# Fitting a minibinder to an arginine transporter

How do you hold on to a surface that mixes oily side chains with charged and polar ones? Burying hydrocarbon is generally favorable, but every polar group stripped of water needs a new partner. That is the problem posed by our target, an arginine transporter from Rhodobacterales.

Here is the target sequence: MNKFPLAAGLAATLLCIPLAAEAGPINRACMDSGRRGASSALCSCLDRVSKDTLTRSDRRKAARFFADPQKAQDMRQSDRPKDEAFWKRYQHFTDKAADMCG

And here is our starting minibinder, 81 residues long: MSEEARRLIEKLKESRDDKEKQIEALSELYDYFRERGKLGEFIKIVLDIFPDGSEIADPVKEVSEKYGESVYILFAARANL

The predicted pose of the binder on its target:
Amino acid sequence: MNKFPLAAGLAATLLCIPLAAEAGPINRACMDSGRRGASSALCSCLDRVSKDTLTRSDRRKAARFFADPQKAQDMRQSDRPKDEAFWKRYQHFTDKAADMCG
Amino acid sequence: MSEEARRLIEKLKESRDDKEKQIEALSELYDYFRERGKLGEFIKIVLDIFPDGSEIADPVKEVSEKYGESVYILFAARANL
């Protein structure tokens, strides 16, 4: 019987594996879109830019635009102040993404 | 704005009724901004000229397929396409 149960106890670094690197909502939506040119590199880049330019709630809305472009049109045409504010952040996201990921 | 960029923008404005001219003007404008790392500006300019992005979507798709598809994805998302 080994005399080091203490060292073995440190293996309780239980690897409920960190999911921090899992694909974000923009990455998943981009990859799932089936659009030509969607690649792991592009979609990952878009997701990184989205973290710097959009709120978490914004990123979920924006991800839905990849599957349903009509939702983007609805948001762009809305006169509600919250939707107008979101649209300005979204435009900044797309500008930044084109420059950084294009 | 440089004089070259202004000329290319005018070329795109003058192409409004001719799809082949649109593709040509978009290709030149795309190259100008791509070389400068400013594809976001390209998208803004195109949508400033064509606020209903569906009107210019097919020419933009053709240009992006020829040179690289990432810009069409972002153009389509911003223009509701």

Every structure and outcome I describe is computed, and none has been measured. Each variant makes one substitution in the parent sequence, meaning the best design so far.

## Lysine 44 to aspartate

Changing lysine 44 to aspartate is expected to weaken binding. This reverses a charge in the binder's third helix. Neither version can be placed reliably on the target, so contacts cannot explain the result. We keep lysine.

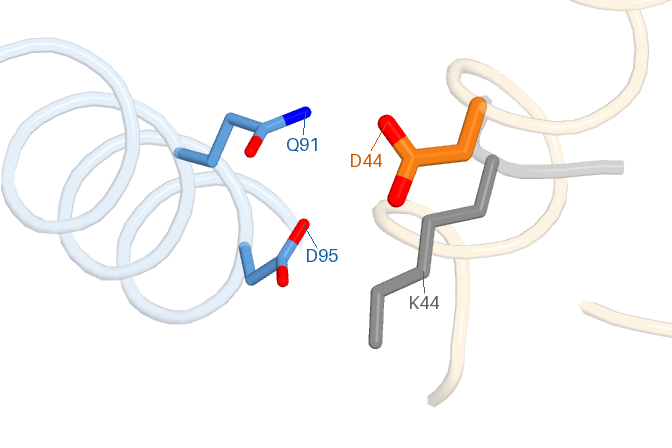
Lysine 44 to aspartate, with the old side chain in gray, the new one in orange, and target Gln91 and Asp95 in blue. In every panel, a dashed line is a polar contact in that particular model; only those that persist from model to model count as bonds in the text.

## Alanine 77 to leucine

If we change alanine 77 to leucine, predicted binding goes up sharply. The binder now settles into a defined position, with this fifth-helix residue against target Leu46 and Phe66. Leucine probably reaches a hydrophobic patch that alanine's methyl group cannot cover. This variant becomes the parent sequence.

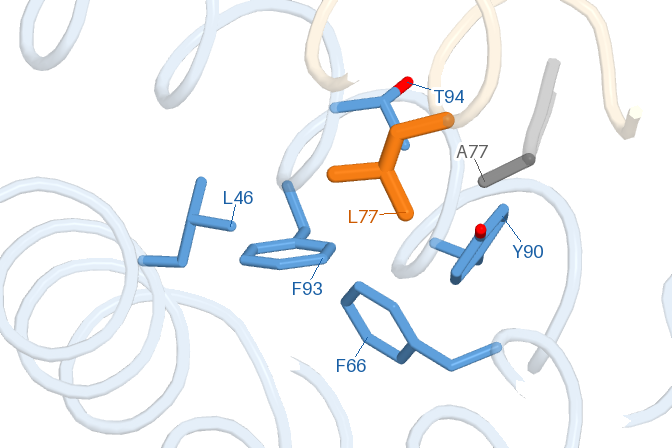
Alanine 77 to leucine, with target Leu46, Phe66, Tyr90, Phe93 and Thr94.

## Asparagine 80 to serine

Now look at asparagine 80 to serine. The prediction: little change in binding. In the binder's terminal loop, asparagine touches target Ala72 and Trp87 and hydrogen-bonds to Arg76. Serine touches Ala72 and Gln73, and both versions make a backbone hydrogen bond to Gln73. The bond to Arg76 apparently brings little net benefit. The parent sequence stays.

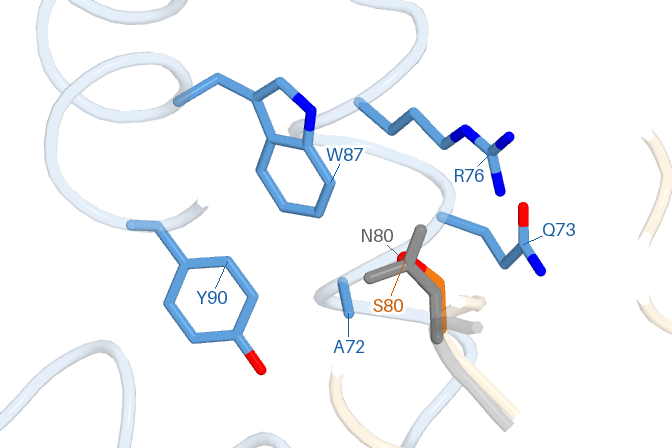
Asparagine 80 to serine, with target Ala72, Gln73, Arg76 and Trp87.

## Asparagine 80 to glycine

Here we model asparagine 80 to glycine, and it appears to enhance binding. The side-chain contacts disappear, but the backbone hydrogen bond to target Gln73 remains, and binder Ala79 gains its own to the same residue. Glycine's conformational freedom may let the backbone fit more closely. We carry it forward.

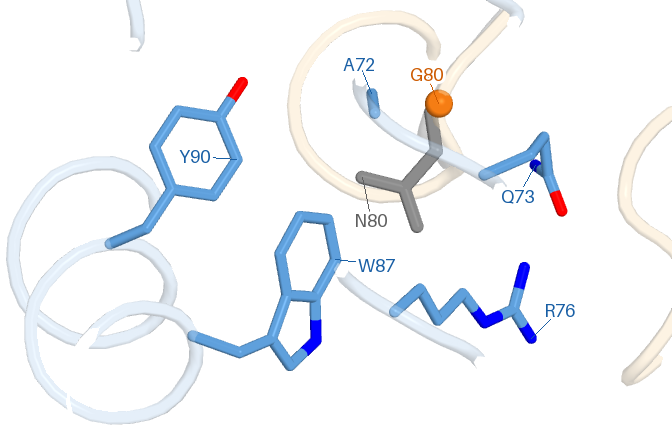
Asparagine 80 to glycine, with target Ala72, Gln73, Arg76 and Trp87.

## Glycine 40 to alanine

The glycine 40 to alanine variant is predicted to bind better than the parent sequence. This third-helix position keeps its backbone hydrogen bond to target Asp99 and now also rests against Asp95. The added methyl contact may help, as may alanine's greater preference for helices. Alanine joins the parent sequence.

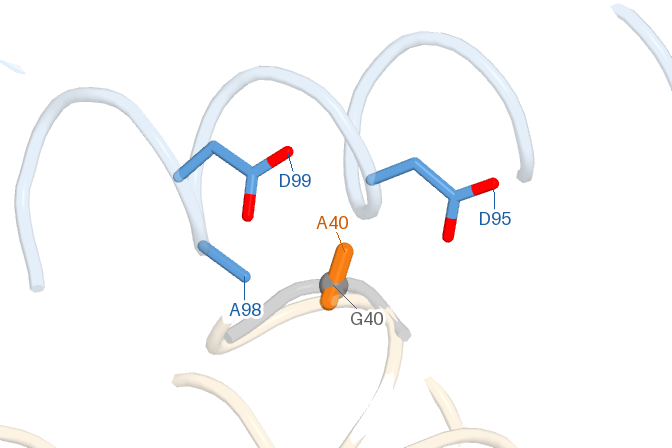
Glycine 40 to alanine, with target Asp95, Ala98 and Asp99.

## Serine 70 to leucine

Changing serine 70 to leucine is expected to weaken binding greatly. Serine, in the fifth helix, lies against target Leu42. Leucine keeps that contact and reaches Gly102, but binder Lys44 loses its packing against target Asp95. Perhaps accommodating leucine shifts the binder, so that a local gain costs something elsewhere. We keep serine.

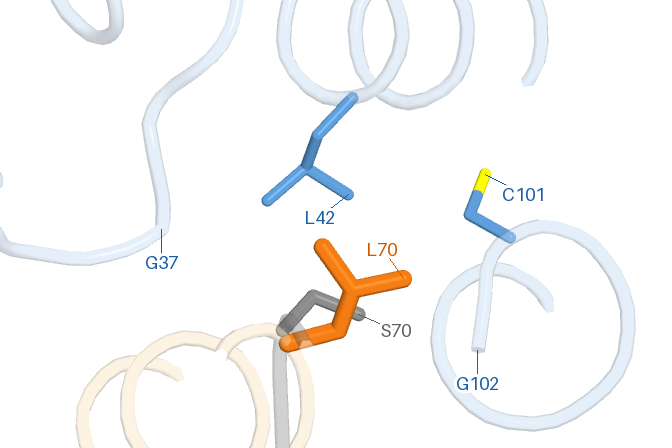
Serine 70 to leucine, with target Gly37, Leu42, Cys101 and Gly102.

## Arginine 78 to asparagine

If we change arginine 78 to asparagine, predicted binding falls steeply. From the fifth helix, arginine lies along target Gln91 and Thr94 and forms a salt bridge with Asp95. Asparagine offers only a hydrogen bond to Thr94, and binder Lys44 no longer rests against target Asp95. A short, neutral amide likely lacks the reach and charge needed here, so arginine stays.

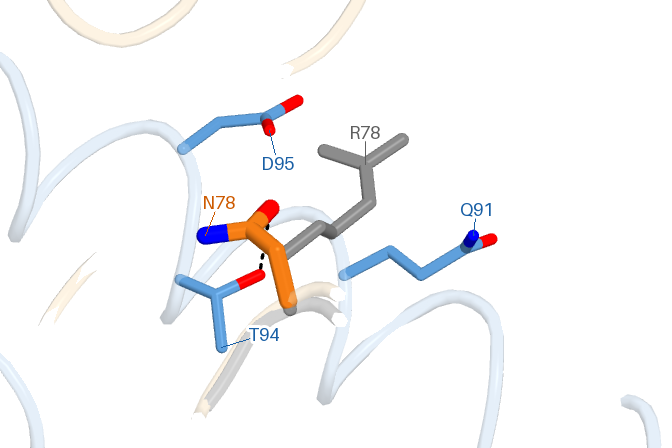
Arginine 78 to asparagine, with target Gln91, Thr94 and Asp95.

## Leucine 74 to tyrosine

Consider leucine 74 to tyrosine. The prediction: about the same binding. This fifth-helix leucine covers target Ala97 and Ala98. Tyrosine also reaches Leu42, Cys101 and Gly102, hydrogen-bonding to the backbone of the latter two. Meanwhile, binder Leu39, Ser70 and Leu77 lose contact with target Gly102, Leu42 and Leu46, respectively. Gains and losses seem to cancel, and we keep leucine.

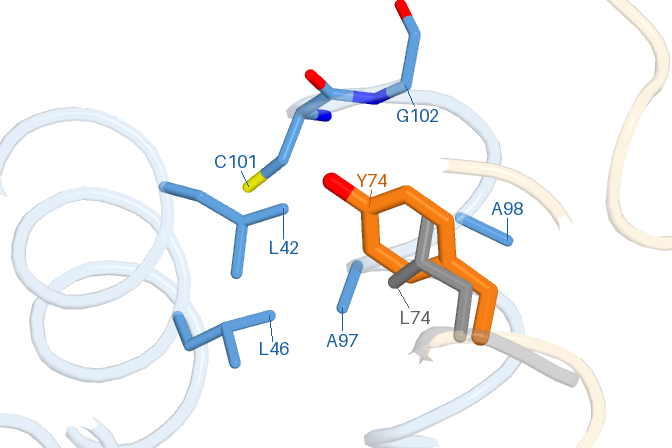
Leucine 74 to tyrosine, with target Leu42, Leu46, Ala97, Ala98, Cys101 and Gly102.

## Serine 70 to lysine

We model serine 70 to lysine, and it appears to leave binding essentially unaffected. Lysine retains the contact with target Leu42, touches Gly102, and hydrogen-bonds to the backbone of Cys101 and Gly102. Those bonds may only repay the cost of restraining and partly dehydrating it. Since a long, flexible chain fits, leucine's difficulty was probably more than size alone. Serine stays.

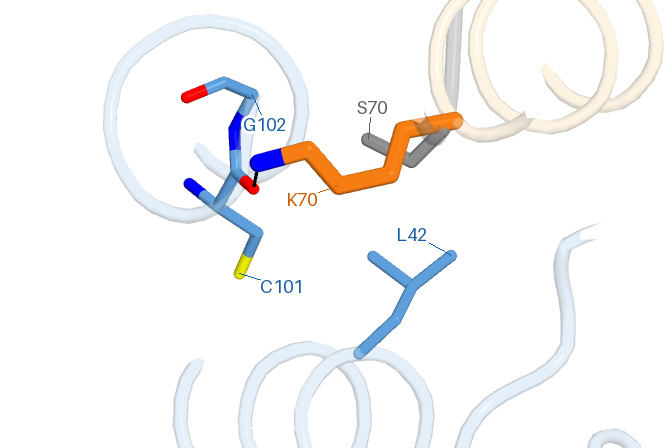
Serine 70 to lysine, with target Leu42, Cys101 and Gly102.

## Arginine 78 to leucine

The arginine 78 to leucine variant is predicted to bind far worse than the parent sequence. Where arginine engaged target Gln91, Thr94 and Asp95, we now have no reliable bound arrangement at all. Hydrocarbon cannot pair with a carboxylate, which plausibly contributes to the loss. We keep arginine.

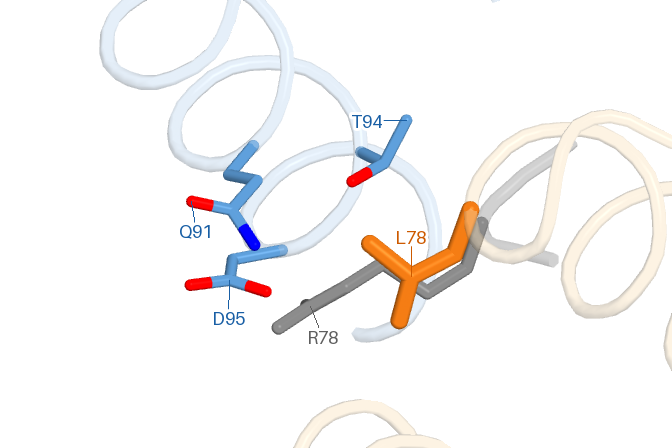
Arginine 78 to leucine, with target Gln91, Thr94 and Asp95.

## Lysine 38 to histidine

Changing lysine 38 to histidine is expected to leave binding much as it is. Either residue only grazes target Asp99 from a binder loop, so there is probably little to gain or lose. The parent sequence is unchanged.

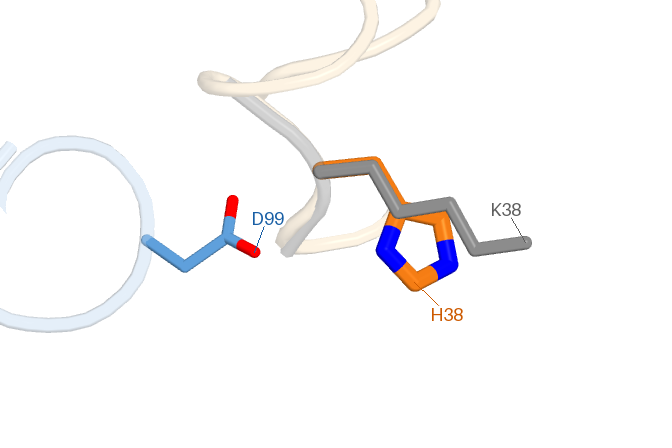
Lysine 38 to histidine, with target Asp99.

## Serine 70 to alanine

If we change serine 70 to alanine, predicted binding stays roughly flat. Alanine still meets target Leu42, and binder Glu69 picks up a contact with target Gly37. Serine's hydroxyl therefore looks dispensable, though removing it brings no clear advantage, and we retain it.

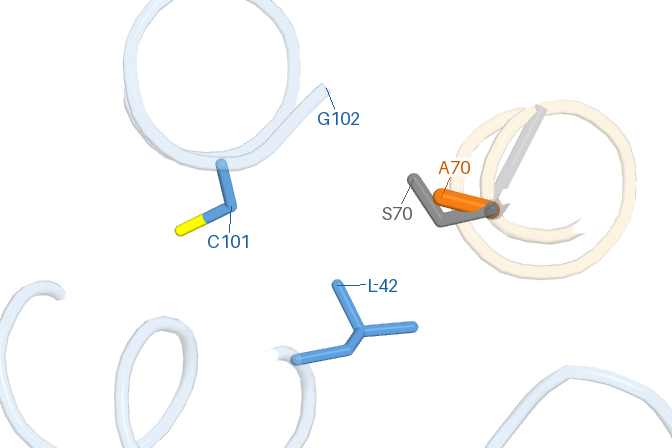
Serine 70 to alanine, with target Leu42, Cys101 and Gly102.

## Glycine 80 to aspartate

Now take glycine 80 to aspartate. The prediction: much weaker binding. Aspartate only brushes target Pro69 and Gln73. The backbone hydrogen bonds from binder residues 79 and 80 to target Gln73 vanish, as does the one from binder Leu81 to target Arg35. Binder Lys61, Tyr72 and Ile73 gain contacts with target Arg36, apparently without compensating. A charged, less flexible residue seems to unseat the tail, so glycine stays.

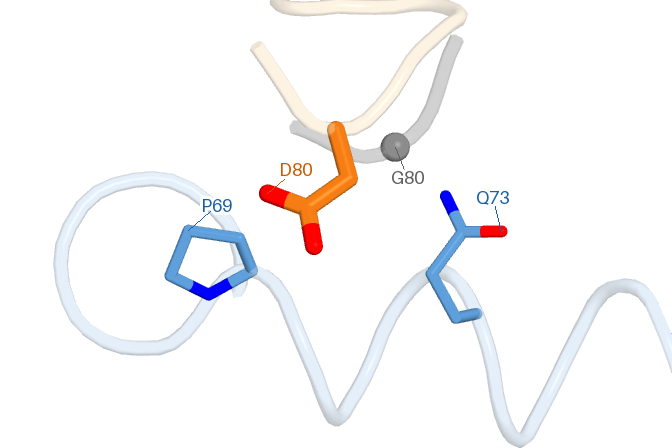
Glycine 80 to aspartate, with the old binder overlaid on the new pose beside target Pro69 and Gln73.

## Leucine 39 to phenylalanine

Here we model leucine 39 to phenylalanine, and it appears to impair binding. Both third-helix residues touch target Ala98 and Gly102 and make a backbone hydrogen bond to Asp99. Farther away, binder Glu69 gains contact with target Gly37, while binder Glu65 loses its packing against target Arg36. The ring may nudge the binder, but the local contacts do not explain the result. We keep leucine.

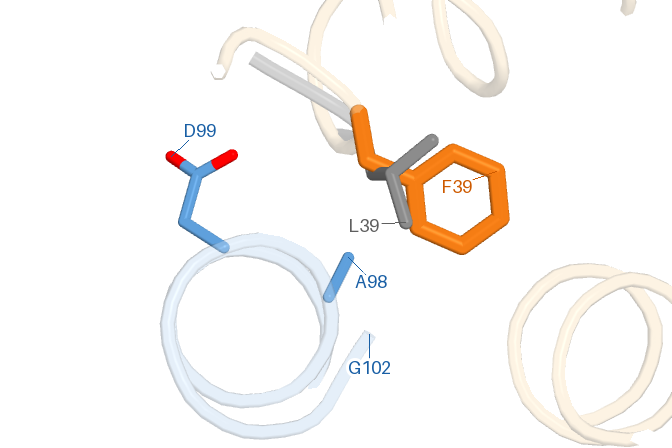
Leucine 39 to phenylalanine, with target Ala98, Asp99 and Gly102.

## Alanine 40 to lysine

The alanine 40 to lysine variant is predicted to bind worse than the parent sequence. It preserves the contact with target Asp95 and the backbone hydrogen bond to Asp99, and adds packing against Asp99. However, binder Lys44 loses its close fit against target Asp95. Even beside acidic residues, an extra lysine may crowd or repel one already there. Alanine stays.

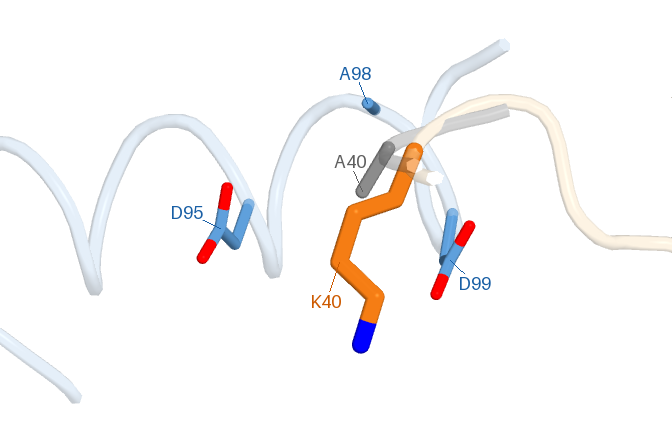
Alanine 40 to lysine, with target Asp95, Ala98 and Asp99.

## Arginine 78 to tyrosine

Changing arginine 78 to tyrosine is expected to weaken binding severely. Tyrosine touches target Thr94 and Asp95 and hydrogen-bonds to Asp95. But the salt bridge and the Gln91 contact are gone, along with binder Lys44's packing against target Asp95. A neutral hydrogen bond seems a poor replacement for the charge pair. We keep arginine.

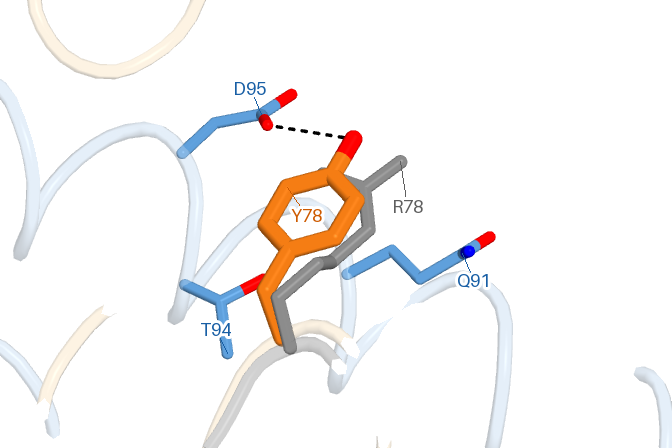
Arginine 78 to tyrosine, with target Gln91, Thr94 and Asp95.

## Leucine 77 to glycine

If we change leucine 77 to glycine, predicted binding goes down. The parent sequence's backbone hydrogen bond to target Tyr90 survives, but the contacts with Leu46 and Phe66 do not. Glycine likely leaves that hydrophobic patch uncovered, and it may also loosen the helix. Leucine stays.

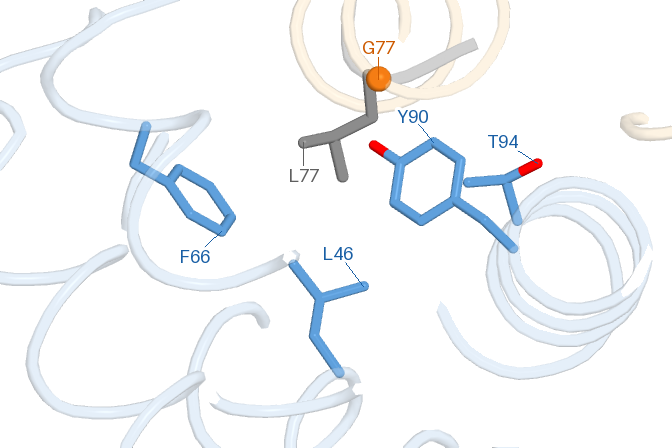
Leucine 77 to glycine, with target Leu46, Phe66, Tyr90 and Thr94.

## What this target wants from a binder

The best design combines alanine 77 to leucine, asparagine 80 to glycine and glycine 40 to alanine. It is predicted to bind far better than the start, with a confidently modeled interface.

Here is its sequence: MSEEARRLIEKLKESRDDKEKQIEALSELYDYFRERGKLAEFIKIVLDIFPDGSEIADPVKEVSEKYGESVYILFALRAGL

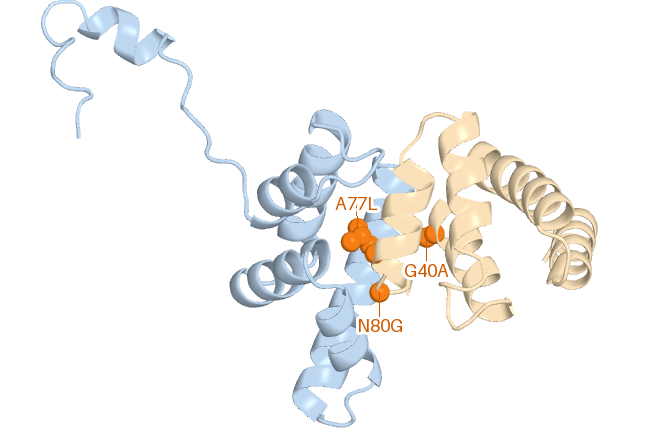
The final complex, with the target in pale blue, the binder in pale orange, and side chains that differ from the start as orange spheres.

So what should you take away? The predictions favor a hydrophobic anchor beside a charged one: binder Leu77 against target Leu46 and Phe66, and binder Arg78 paired with target Asp95. Binder Ile73 and Leu74 extend the packing, while binder Lys44 and Glu65 form salt bridges with target Asp95 and Arg36, respectively.

Around those anchors, the predictions favor leucine at binder position 39, a small alanine at 40, and glycine at 80, where the tail's backbone bonds to target Gln73 and Arg35. Binder positions 38 and 74 tolerate the alternatives tried, and 70 accepts serine, alanine or lysine.

On the binder, they argue against neutral replacements at 78, very small residues at 77, aspartate at 44 or 80, leucine at 70, phenylalanine at 39 and lysine at 40. Judge each new contact together with what it displaces elsewhere.